The target is a Beta-lactamase-inhibitor-like, PepSY-like domain-containing protein from Bacteria, and the chain shown may be one domain of it. The binder is a minibinder of 94 residues.

Target sequence: MKKNFVFAFLFTLVVSGSAFANDPVGVSSVVKQSFEREFAGAQAISWEVVAQNSIYHAAFVYNGERLNAYFDSEGTLLATGRYVKQESLPLLAVRALQERYGNLNVVETIEFVTGSQTSYIVKLENEKIKMFVQAYGDGSTTVLKKDKKNSVAKL

Starting binder sequence: MSEERKKEVKKEVKKFMKEMRKSFENDDDDDAFYEAMKEYLEEALEEAEEEGDEDGAKELRRILAILYFLYYLFKNDGNFNPFLFVILQARLLQ

Computed backbone of the complex, before any changes:
């Protein structure tokens, strides 16, 4: 009984939250005001409501760069992400990625800022594997997701 | 009082999560990490409810709600959002 109730509740809320994409009417004035303060002059703004109306995602152009910003319902800036070149990675992160995942190619590098902490989300892949890894300036890494690209036929 | 119990629960879950991440990082890819976390937390919640540990159970329900959403994002093939995933992981044990 208790497990079934929790599963049903979570499943319902997640599906409902995921259905709201590009809904500028659903973004509160508190969040919009916070966005205007943080990213004055932003253009091509697209809003998405995620995580059961508890997280708001803005995709926009700021100073010629494509950015993503995430806010909570109170207008707190939770995170900012921007695409960067892999040359922007700290040296220790580059070493760690080469030592641990050197058989994969860096496809995409994203600078990800949460509060005062900076990390990098790196998409790595080859013919067999696609991975997302979070790397830090001290050289530590965390695997976020690892997917096998294909059926066994390509192995 | 209840804050201390919530802190204890968060500490135990964080420790288990860290150990599970290392285990699956060294082995293979796959989604077994989230299944293991889900089963661990569901069992811990069941025990907390059976023992009348209301403070522990409340914290475990909050953690489970976040984990279920992380699990949904993880299982969503072509639409994996790494930004949202990292944000939710940080909030899971905050």
């Amino acid at each position: 009984m208790k497990k079934n109730f929790v599963f049903a509740f979570l499943f319902t809320l997640v599906v409902s939250g995921s259905a709201f994409a590009n809904d500028p009417v659903g973004v509160s004035s508190v969040v919009k005001q916070s966005f205007e303060r943080e990213f004055a002059g932003a253009q091509a703004i697209s809003w998405e409501v995620v995580a059961q109306n508890s997280i708001y995602h803005a995709a926009f152009v700021y100073n010629g760069e494509r950015l993503n910003a995430y806010f909570d319902s109170e207008g707190t800036l939770l995170a900012t992400g921007r695409y960067v070149k892999q040359e922007s990675l700290p040296l220790l992160a580059v070493r760690a990625l080469q030592e641990r995942y050197g058989n994969l190619n860096v496809v995409e590098t994203i600078e990800f800022v949460t509060g005062s902490q900076t990390s990098y989300i790196v998409k790595l892949e080859n013919e067999k594997i696609k991975m997302f890894v979070q790397a830090y300036g001290d050289g530590s890494t965390t695997v976020l997701k690892k997917d096998k690209k294909n059926s066994v036929a390509k192995l | 009082m209840s804050e201390e119990r919530k802190k204890e629960v968060k500490k135990e879950v964080k420790k288990f999560m860290k150990e599970m991440r290392k285990s699956f990082e060294n082995d293979d890819d796959d989604d077994a990490f989230y299944e293991a976390m889900k089963e661990y937390l569901e069992e811990a919640l069941e025990e907390a409810e059976e023992e009348g540990d209301e403070d522990g159970a409340k914290e475990l329900r909050r953690i489970l709600a976040i984990l279920y959403f992380l699990y949904y994002l993880f299982k969503n093939d072509g639409n994996f959002n790494p930004f949202l995933f990292v944000i939710l992981q940080a909030r899971l044990l905050q």

Before any substitution, look at how the starting design is built. It is a bundle of four helices joined by loops, with many charged residues in the first two helices and long nonpolar stretches in the third and fourth. The model does not settle on one trustworthy way of docking it against the target, so we cannot yet say which binder residue meets which target residue. It serves as the first current lead. Each variant below is made from the current lead and compared with it, and a variant that does better takes its place. Everything said here about structure and binding is computed; none of it has been measured at the bench.

Phe85Leu was evaluated for its effect on binding to the target, and the predicted call is unfavorable, by a plain margin. Residue 85 lies in helix 4, among many nonpolar neighbors. The substitution swaps an aromatic ring for a smaller, branched aliphatic side chain, so the position stays nonpolar but loses bulk. Neither version docks reliably, so there are no dependable contacts to explain the loss. The starting design remains the current lead.

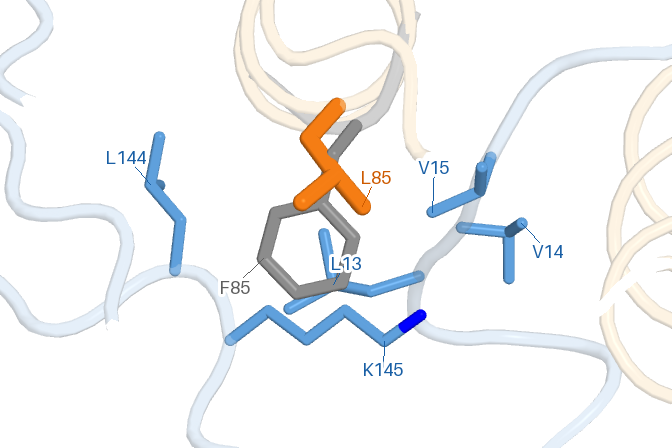
Close-up of Phe85Leu, with the old side chain gray, the new one orange and the target's Leu13, Val14, Val15, Leu144 and Lys145 blue. Here and below, any dashes link polar atoms that lie close in one sampled model; a bond that most other predictions lack is treated as absent in the text.

What is modeled in this case is Glu49Tyr, and it appears to impair predicted binding to the target, again plainly. Residue 49 sits in helix 2, in a strongly acidic stretch. Glutamate carries a negative charge; tyrosine replaces it with a large aromatic ring and a neutral hydroxyl. The docking is unreliable before and after, so the contacts do not tell us why the variant does worse. The starting design is still the current lead.

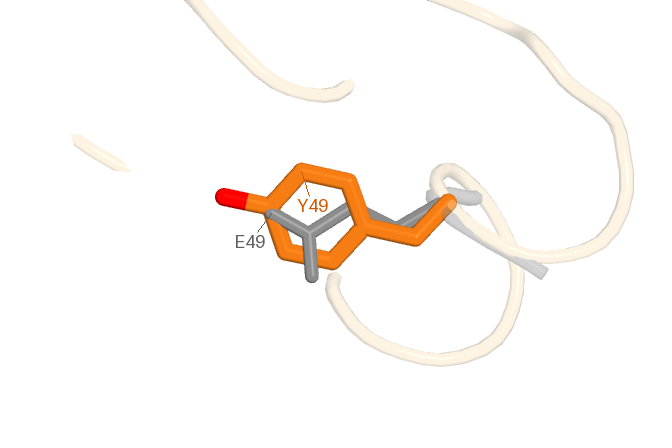
Close-up of Glu49Tyr, the old binder laid onto the new pose, with no target residue close enough to be drawn.

Mutant Ala65Phe; predicted target binding diminished, by a plain margin. Residue 65 is in the middle of helix 3. Alanine is about as small as a side chain gets, and phenylalanine puts a full ring in its place. With no reliable docking on either side of the change, we cannot say whether that ring would meet the target or the binder's own helices. The current lead keeps Ala65.

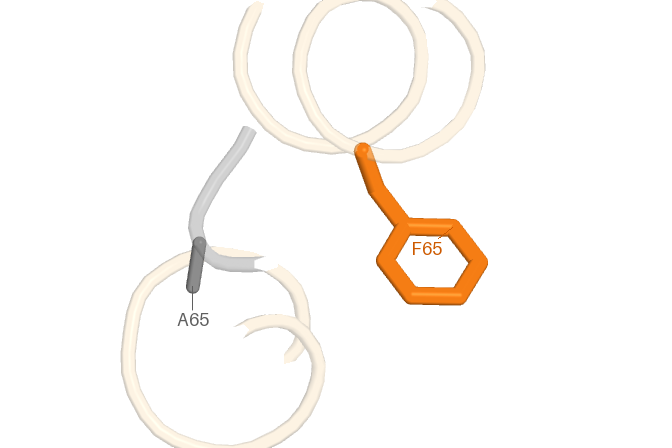
Close-up of Ala65Phe, the old binder laid onto the new pose, with no target residue close enough to be drawn.

Binding to the target is what is examined for the Phe80Val variant, and the predicted result is a plain loss relative to the current lead. Residue 80 lies in the loop between helices 3 and 4. Valine is nonpolar like phenylalanine, but much smaller and without a ring. As before, no contact can be trusted in either model, so the reason stays open. Phe80 stays, and the starting design with it.

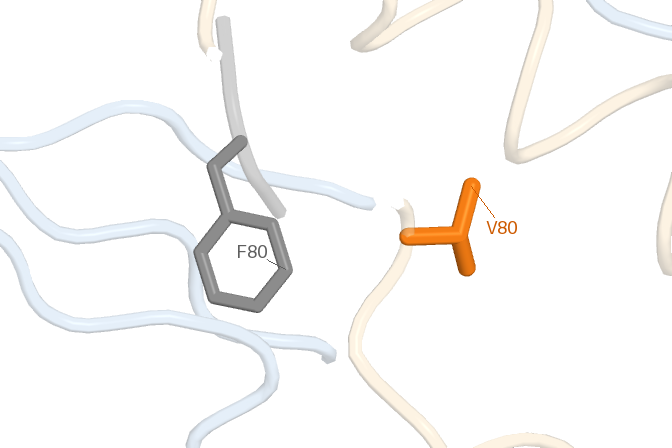
Close-up of Phe80Val, the old binder laid onto the new pose, with no target residue close enough to be drawn.

When you put Arg62Met/Phe83Gln into the binder, predicted affinity for the target rises, and by a large margin. The docking now becomes clear enough to read at both positions. Met62, in helix 3, only grazes the target's Ser54. Gln83, in helix 4, lies against the target's Asn68, Tyr70, Ile110 and Phe112, and hydrogen-bonds to Tyr70. A plausible inference is that an amide suits a patch that mixes polar and nonpolar groups. The two substitutions arrive together, though, so neither can be credited alone. Both are carried forward in the new current lead.

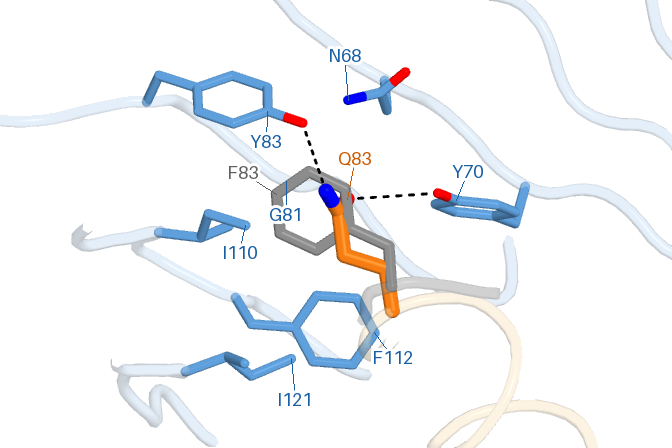
Close-up of Phe83Gln, with the target's Asn68, Tyr70, Gly81, Tyr83, Ile110, Phe112 and Ile121 drawn.

It is Phe24Met/Leu73Arg/Arg91Leu that is being evaluated, and the resulting binder is predicted to be a tighter binder of the target than the current lead, by a plain margin. Phe24, in the loop after helix 1, had no steady contact; Met24 lies against the target's Lys145. Leu73, in helix 3, had lightly touched Lys145, and Arg73 has no steady contact. Residue 91, in helix 4, has none before or after.

The docking also shifts. The binder's Lys58 gains a salt bridge with the target's Glu74, and Met62 and Ile66 now rest on Ile55. In exchange, the backbone of Phe74 gives up a hydrogen bond to Lys145, and Ile87 leaves Ile55. The binder's Asp77 also moves away from the target's Asp147, which relieves a clash of like charges. Opposite charges meeting at Lys58 may help, but the three substitutions cannot be separated. All three join the current lead.

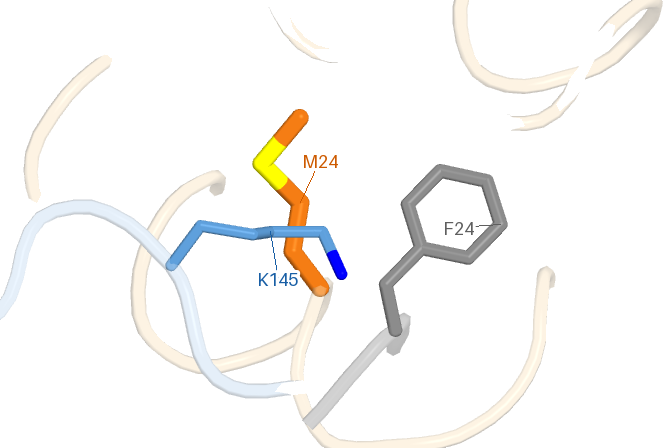
Close-up of Phe24Met, with the target's Lys145 drawn.

Glu25Arg/Pro82Phe was evaluated for its effect on binding to the target, and the predicted call is strongly unfavorable. Glu25, in the loop after helix 1, had brushed the target's Val143 and Lys146; Arg25 holds nothing steadily. Pro82, at the start of helix 4, had rested on Ile121 and Phe132, whereas Phe82 just grazes Lys145. The binder docks differently overall. One inference is that a positive charge at residue 25 is unwelcome near the target's lysines, but the loss belongs to the pair. The current lead keeps Glu25 and Pro82.

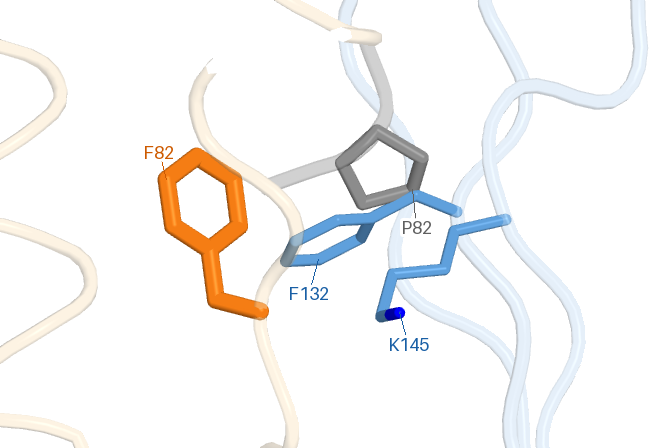
Close-up of Pro82Phe, the old binder laid onto the new pose, with the target's Phe132 and Lys145 drawn.

What is modeled in this case is Ile66Phe/Gln89Leu, and it appears to impair predicted binding to the target severely. In the current lead, Ile66 of helix 3 sits on the target's Ile55, and Gln89 of helix 4 hydrogen-bonds to Gln134. With both replaced, the docking is no longer reliable, so no new contacts can be read. Leucine cannot make the hydrogen bond that glutamine made, which may be part of the cost. The larger ring at residue 66 may matter too, and nothing here separates the two. The current lead is unchanged.

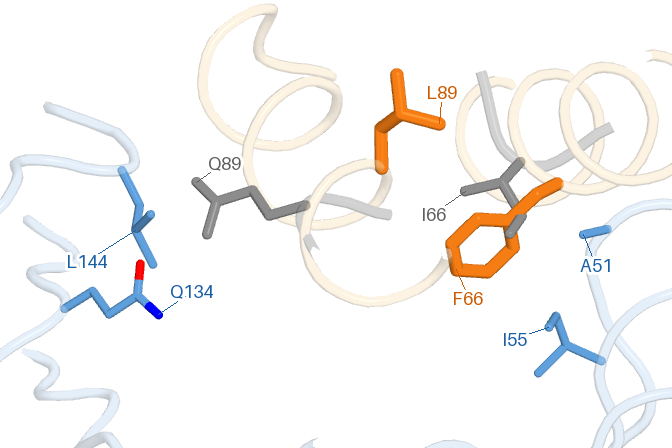
Close-up of Ile66Phe/Gln89Leu, the variant laid onto the earlier design's pose, with the target's Ala51, Ile55, Gln134 and Leu144 drawn.

Mutant Ala65Val/Leu91Arg; predicted target binding sharply diminished. Ala65 had fitted against the target's Ala51. Val65 has only a light touch on Ser54. Leu91 had no steady contact, and Arg91 reaches Ser54, Ile55, Asp72 and Leu78, but only faintly. The whole binder takes up a different position. The likely inference is that there is little room at residue 65 for anything larger than alanine, although Leu91Arg could share the blame. The current lead keeps Ala65 and Leu91.

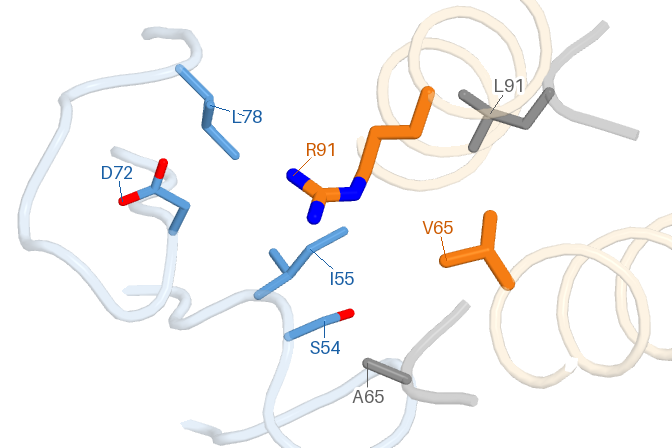
Close-up of Ala65Val/Leu91Arg, the old binder laid onto the new pose, with the target's Ser54, Ile55, Asp72 and Leu78 drawn.

Binding to the target is what is examined for the Phe74Tyr variant, and the predicted result is a plain gain over the current lead. Residue 74 is near the end of helix 3. Both rings rest on the target's Lys145, so the direct contact hardly changes. What does change is the docking, which shifts enough for the binder's Lys58 to add a salt bridge with Asp72. That extra pairing of opposite charges may account for some of the gain. This is a single substitution, so the outcome belongs to it, and Tyr74 enters the current lead.

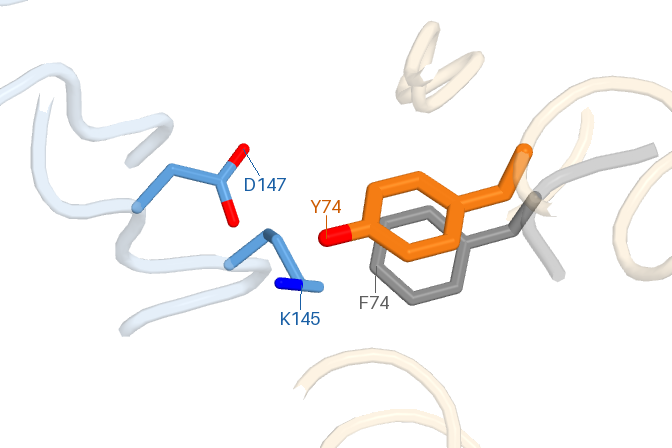
Close-up of Phe74Tyr, with the target's Lys145 and Asp147 drawn.

When you put Arg73Lys into the binder, predicted affinity for the target holds at about the same level. In the current lead, Arg73 of helix 3 forms a salt bridge with the target's Glu48. Lys73 has the same positive charge but makes no steady contact, and the docking shifts a little. Losing a salt bridge at almost no predicted cost suggests that this one carries little weight. With no gain to show, the variant is set aside and Arg73 stays.

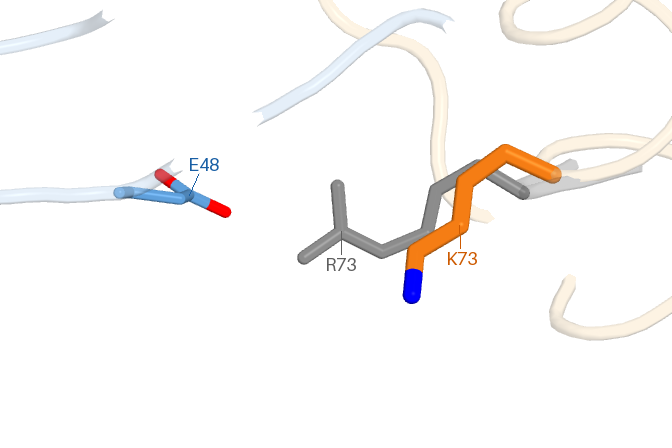
Close-up of Arg73Lys, with the target's Glu48 drawn.

It is Arg21Glu/Ala65Trp/Leu84Trp that is being evaluated, and the resulting binder is predicted to be a far looser binder of the target than the current lead. In helix 1, the side chain of Arg21 had hydrogen-bonded to the backbone of Val143; Glu21 merely lies against that residue. Trp65 still meets Ala51, and adds contact and a hydrogen bond with Gln52. Trp84, in helix 4, keeps Val50 but trades Tyr70 for Ile55.

Elsewhere, Lys58 loses its salt bridges with Asp72 and Glu74, and Gln83 loses its hydrogen bond to Asn68. New contacts at the bulky tryptophans apparently do not make up for the polar ones lost, though no single substitution can be blamed. The current lead stands.

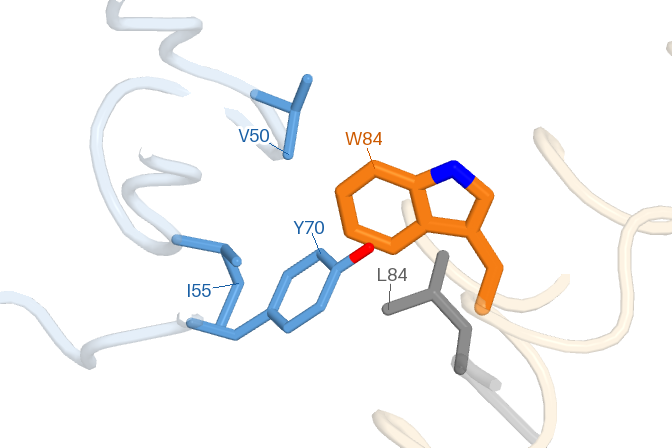
Close-up of Leu84Trp, with the target's Val50, Ile55 and Tyr70 drawn.

Phe69Gln/Tyr74Phe/Gln83Phe was evaluated for its effect on binding to the target, and the predicted call is neutral. In helix 3, Gln69 keeps the contact with Val50 and adds Ala51, while Phe74 rests on Lys145 just as Tyr74 did. In helix 4, Phe83 loses the hydrogen bonds to Asn68 and Tyr70 but stays against Tyr70, Phe112 and Ile121 and gains Ile110.

Met62 also picks up Ser54 and Leu84 picks up Ile55, while Val86 leaves Gln134. Nonpolar contact may be standing in for lost hydrogen bonding at residue 83, but offsetting effects among the three could hide a gain or a loss. The current lead keeps Phe69, Tyr74 and Gln83.

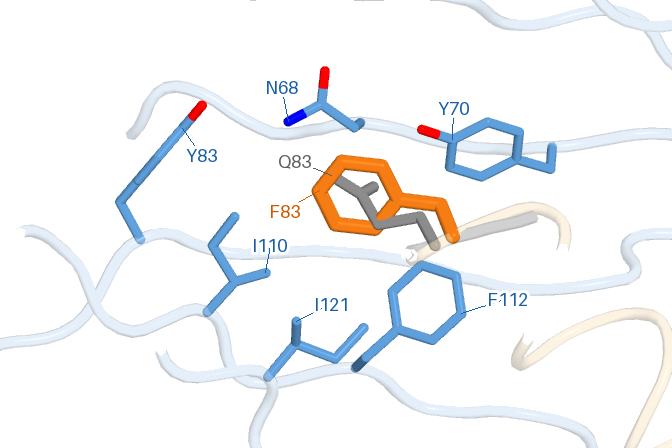
Close-up of Gln83Phe, with the target's Asn68, Tyr70, Tyr83, Ile110, Phe112 and Ile121 drawn.

What is modeled in this case is Lys58Arg/Phe80Thr, and it appears to impair predicted binding to the target by a large margin. Lys58, early in helix 3, had paired with Asp72 and Glu74; Arg58 has the same charge yet makes no steady contact. Phe80 had covered the target's Phe132, Leu144 and Lys145, and Thr80 touches nothing steadily. The binder docks in a different place. Threonine is smaller and more polar than phenylalanine, so it probably cannot fill the same nonpolar site, but the pair is not separated here. Lys58 and Phe80 remain in the current lead.

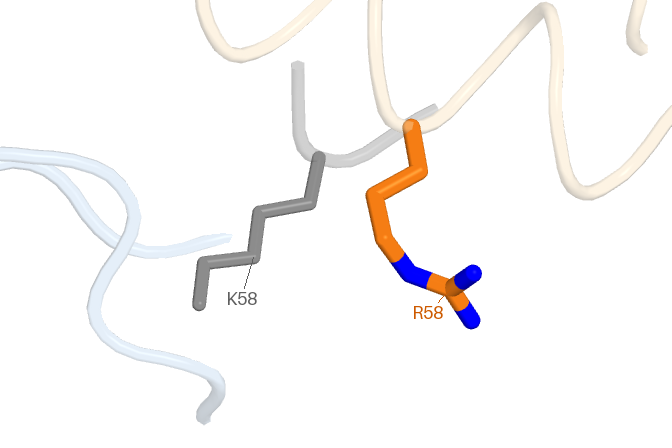
Close-up of Lys58Arg, the old binder laid onto the new pose, with no target residue close enough to be drawn.

Mutant Phe69Leu/Val86Phe; predicted target binding greatly diminished. Leu69 stays on Val50, as Phe69 did. Val86, in helix 4, had touched Phe112, Ile121, Gln134 and Leu144. Phe86 keeps Phe112 and Gln134, gains Thr114, and loses Ile121 and Leu144. The larger ring may simply fit this part of the target less well than compact valine. That is an inference from the contacts, because the two substitutions are not tested apart. The current lead keeps Phe69 and Val86.

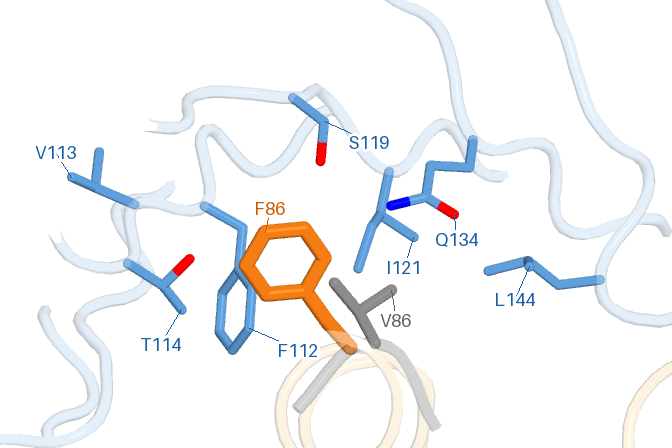
Close-up of Val86Phe, with the target's Phe112, Val113, Thr114, Ser119, Ile121, Gln134 and Leu144 drawn.

Binding to the target is what is examined for the Glu25Gln/Phe80Val variant, and the predicted result is a plain loss relative to the current lead. Glu25 grazes the target's Lys145 and Lys146; Gln25, now uncharged, grazes Val143 and Lys146. Phe80 loses its broad contact with Phe132, Leu144 and Lys145, and Val80 leaves only a faint touch on Phe132. Pro82 gains Leu144 as the docking shifts. Valine is nonpolar but probably too small to cover what phenylalanine covered, with the caution that Glu25Gln came along too. The current lead is kept.

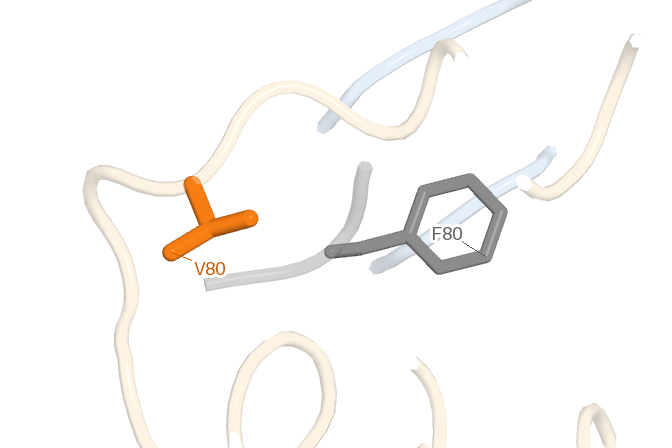
Close-up of Phe80Val, the old binder laid onto the new pose, with no target residue close enough to be drawn.

When you put Phe80Tyr into the binder, predicted affinity for the target falls, and by a large margin. Tyrosine keeps the aromatic ring and adds a hydroxyl, yet the docking is no longer reliable and the contacts with Phe132, Leu144 and Lys145 can no longer be counted on. With nothing else changed, the loss belongs to this substitution. The added polar group is probably poorly suited to a site lined in part by Phe132 and Leu144. Phe80 stays in the current lead.

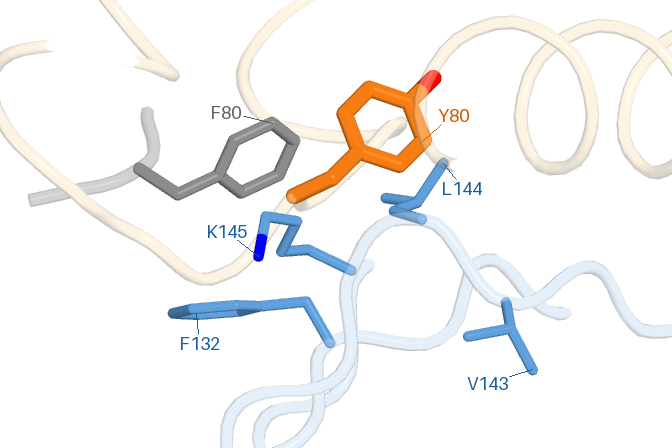
Close-up of Phe80Tyr, the variant laid onto the earlier design's pose, with the target's Phe132, Val143, Leu144 and Lys145 drawn.

It is Glu25Ala/Phe69Ala that is being evaluated, and the resulting binder is predicted to be a tighter binder of the target than the current lead, by a plain margin. Glu25 had barely reached Lys145 and Lys146, and Ala25 has no steady contact. Phe69 had rested on Val50; the much smaller Ala69 rests on Ala51 instead. The docking shifts, and Leu84 leaves Val50. Contacts are lost overall, so they do not readily explain the gain. Perhaps a smaller residue 69 lets helix 3 settle better, but the two substitutions are not separated. Both are carried forward.

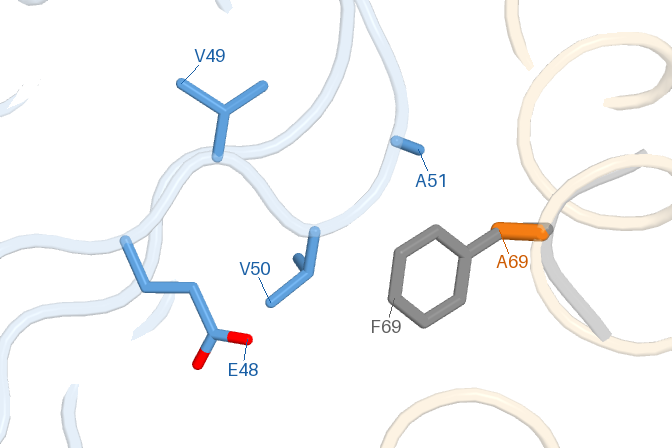
Close-up of Phe69Ala, with the target's Glu48, Val49, Val50 and Ala51 drawn.

That last variant is the best design overall, predicted to bind far better than the starting design and with a docking the model is now confident in.

Final binder sequence: MSEERKKEVKKEVKKFMKEMRKSMANDDDDDAFYEAMKEYLEEALEEAEEEGDEDGAKELRMILAILYALYYRYKNDGNFNPQLFVILQALLLQ

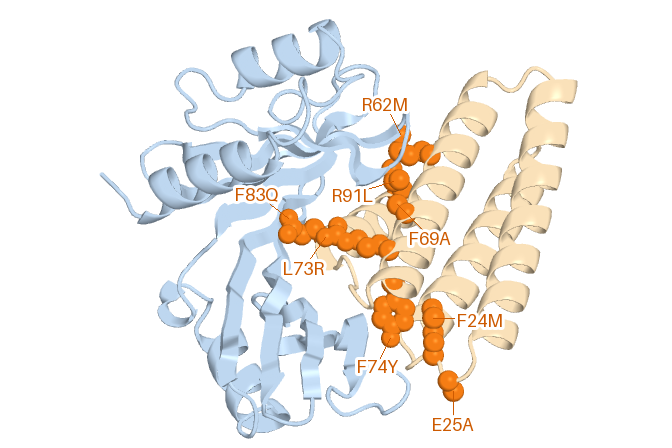
The whole final complex, with the target pale blue, the binder pale orange and the side chains that differ from the start shown as orange spheres.

What does this target want from a binder? The predictions favor a nonpolar core with a few well-placed polar contacts around it. At the core, the binder's Phe80, Pro82, Val86 and Ile87 cover the target's Tyr70, Phe112, Ile121, Phe132 and Leu144. Residue 80 is the clearest lesson: it should be large, aromatic and free of polar groups, since tyrosine alone is predicted to cost a great deal, and valine and threonine appear only in variants that do worse. Pro82 and Val86 also look worth keeping, though their replacements were tested only alongside other changes.

Helix 3 needs small side chains where it meets Ala51. Every larger residue tried at 65 goes with a predicted loss, and alanine at 69 belongs to the best design, although Phe69Ala was never tested alone. Ile66 suits Ile55.

Around the core, a positive charge at residue 58 suits the target's acidic Asp72 and Glu74, and lysine is the version to keep. Tyr74 reaches Lys145 and Asp147, and Gln89 hydrogen-bonds to Gln134. At residue 83, glutamine bonds to Asn68 and Tyr70, but phenylalanine came out level in a mixed variant, so the need for an amide there is uncertain. Near the lysines at 145 and 146, the predictions give no support for adding positive charge at residue 25.

Avoid, then, polar or undersized residues at 80 and bulk at 65, and don't count on any one salt bridge to matter: the one from Arg73 to Glu48 could go at almost no predicted cost.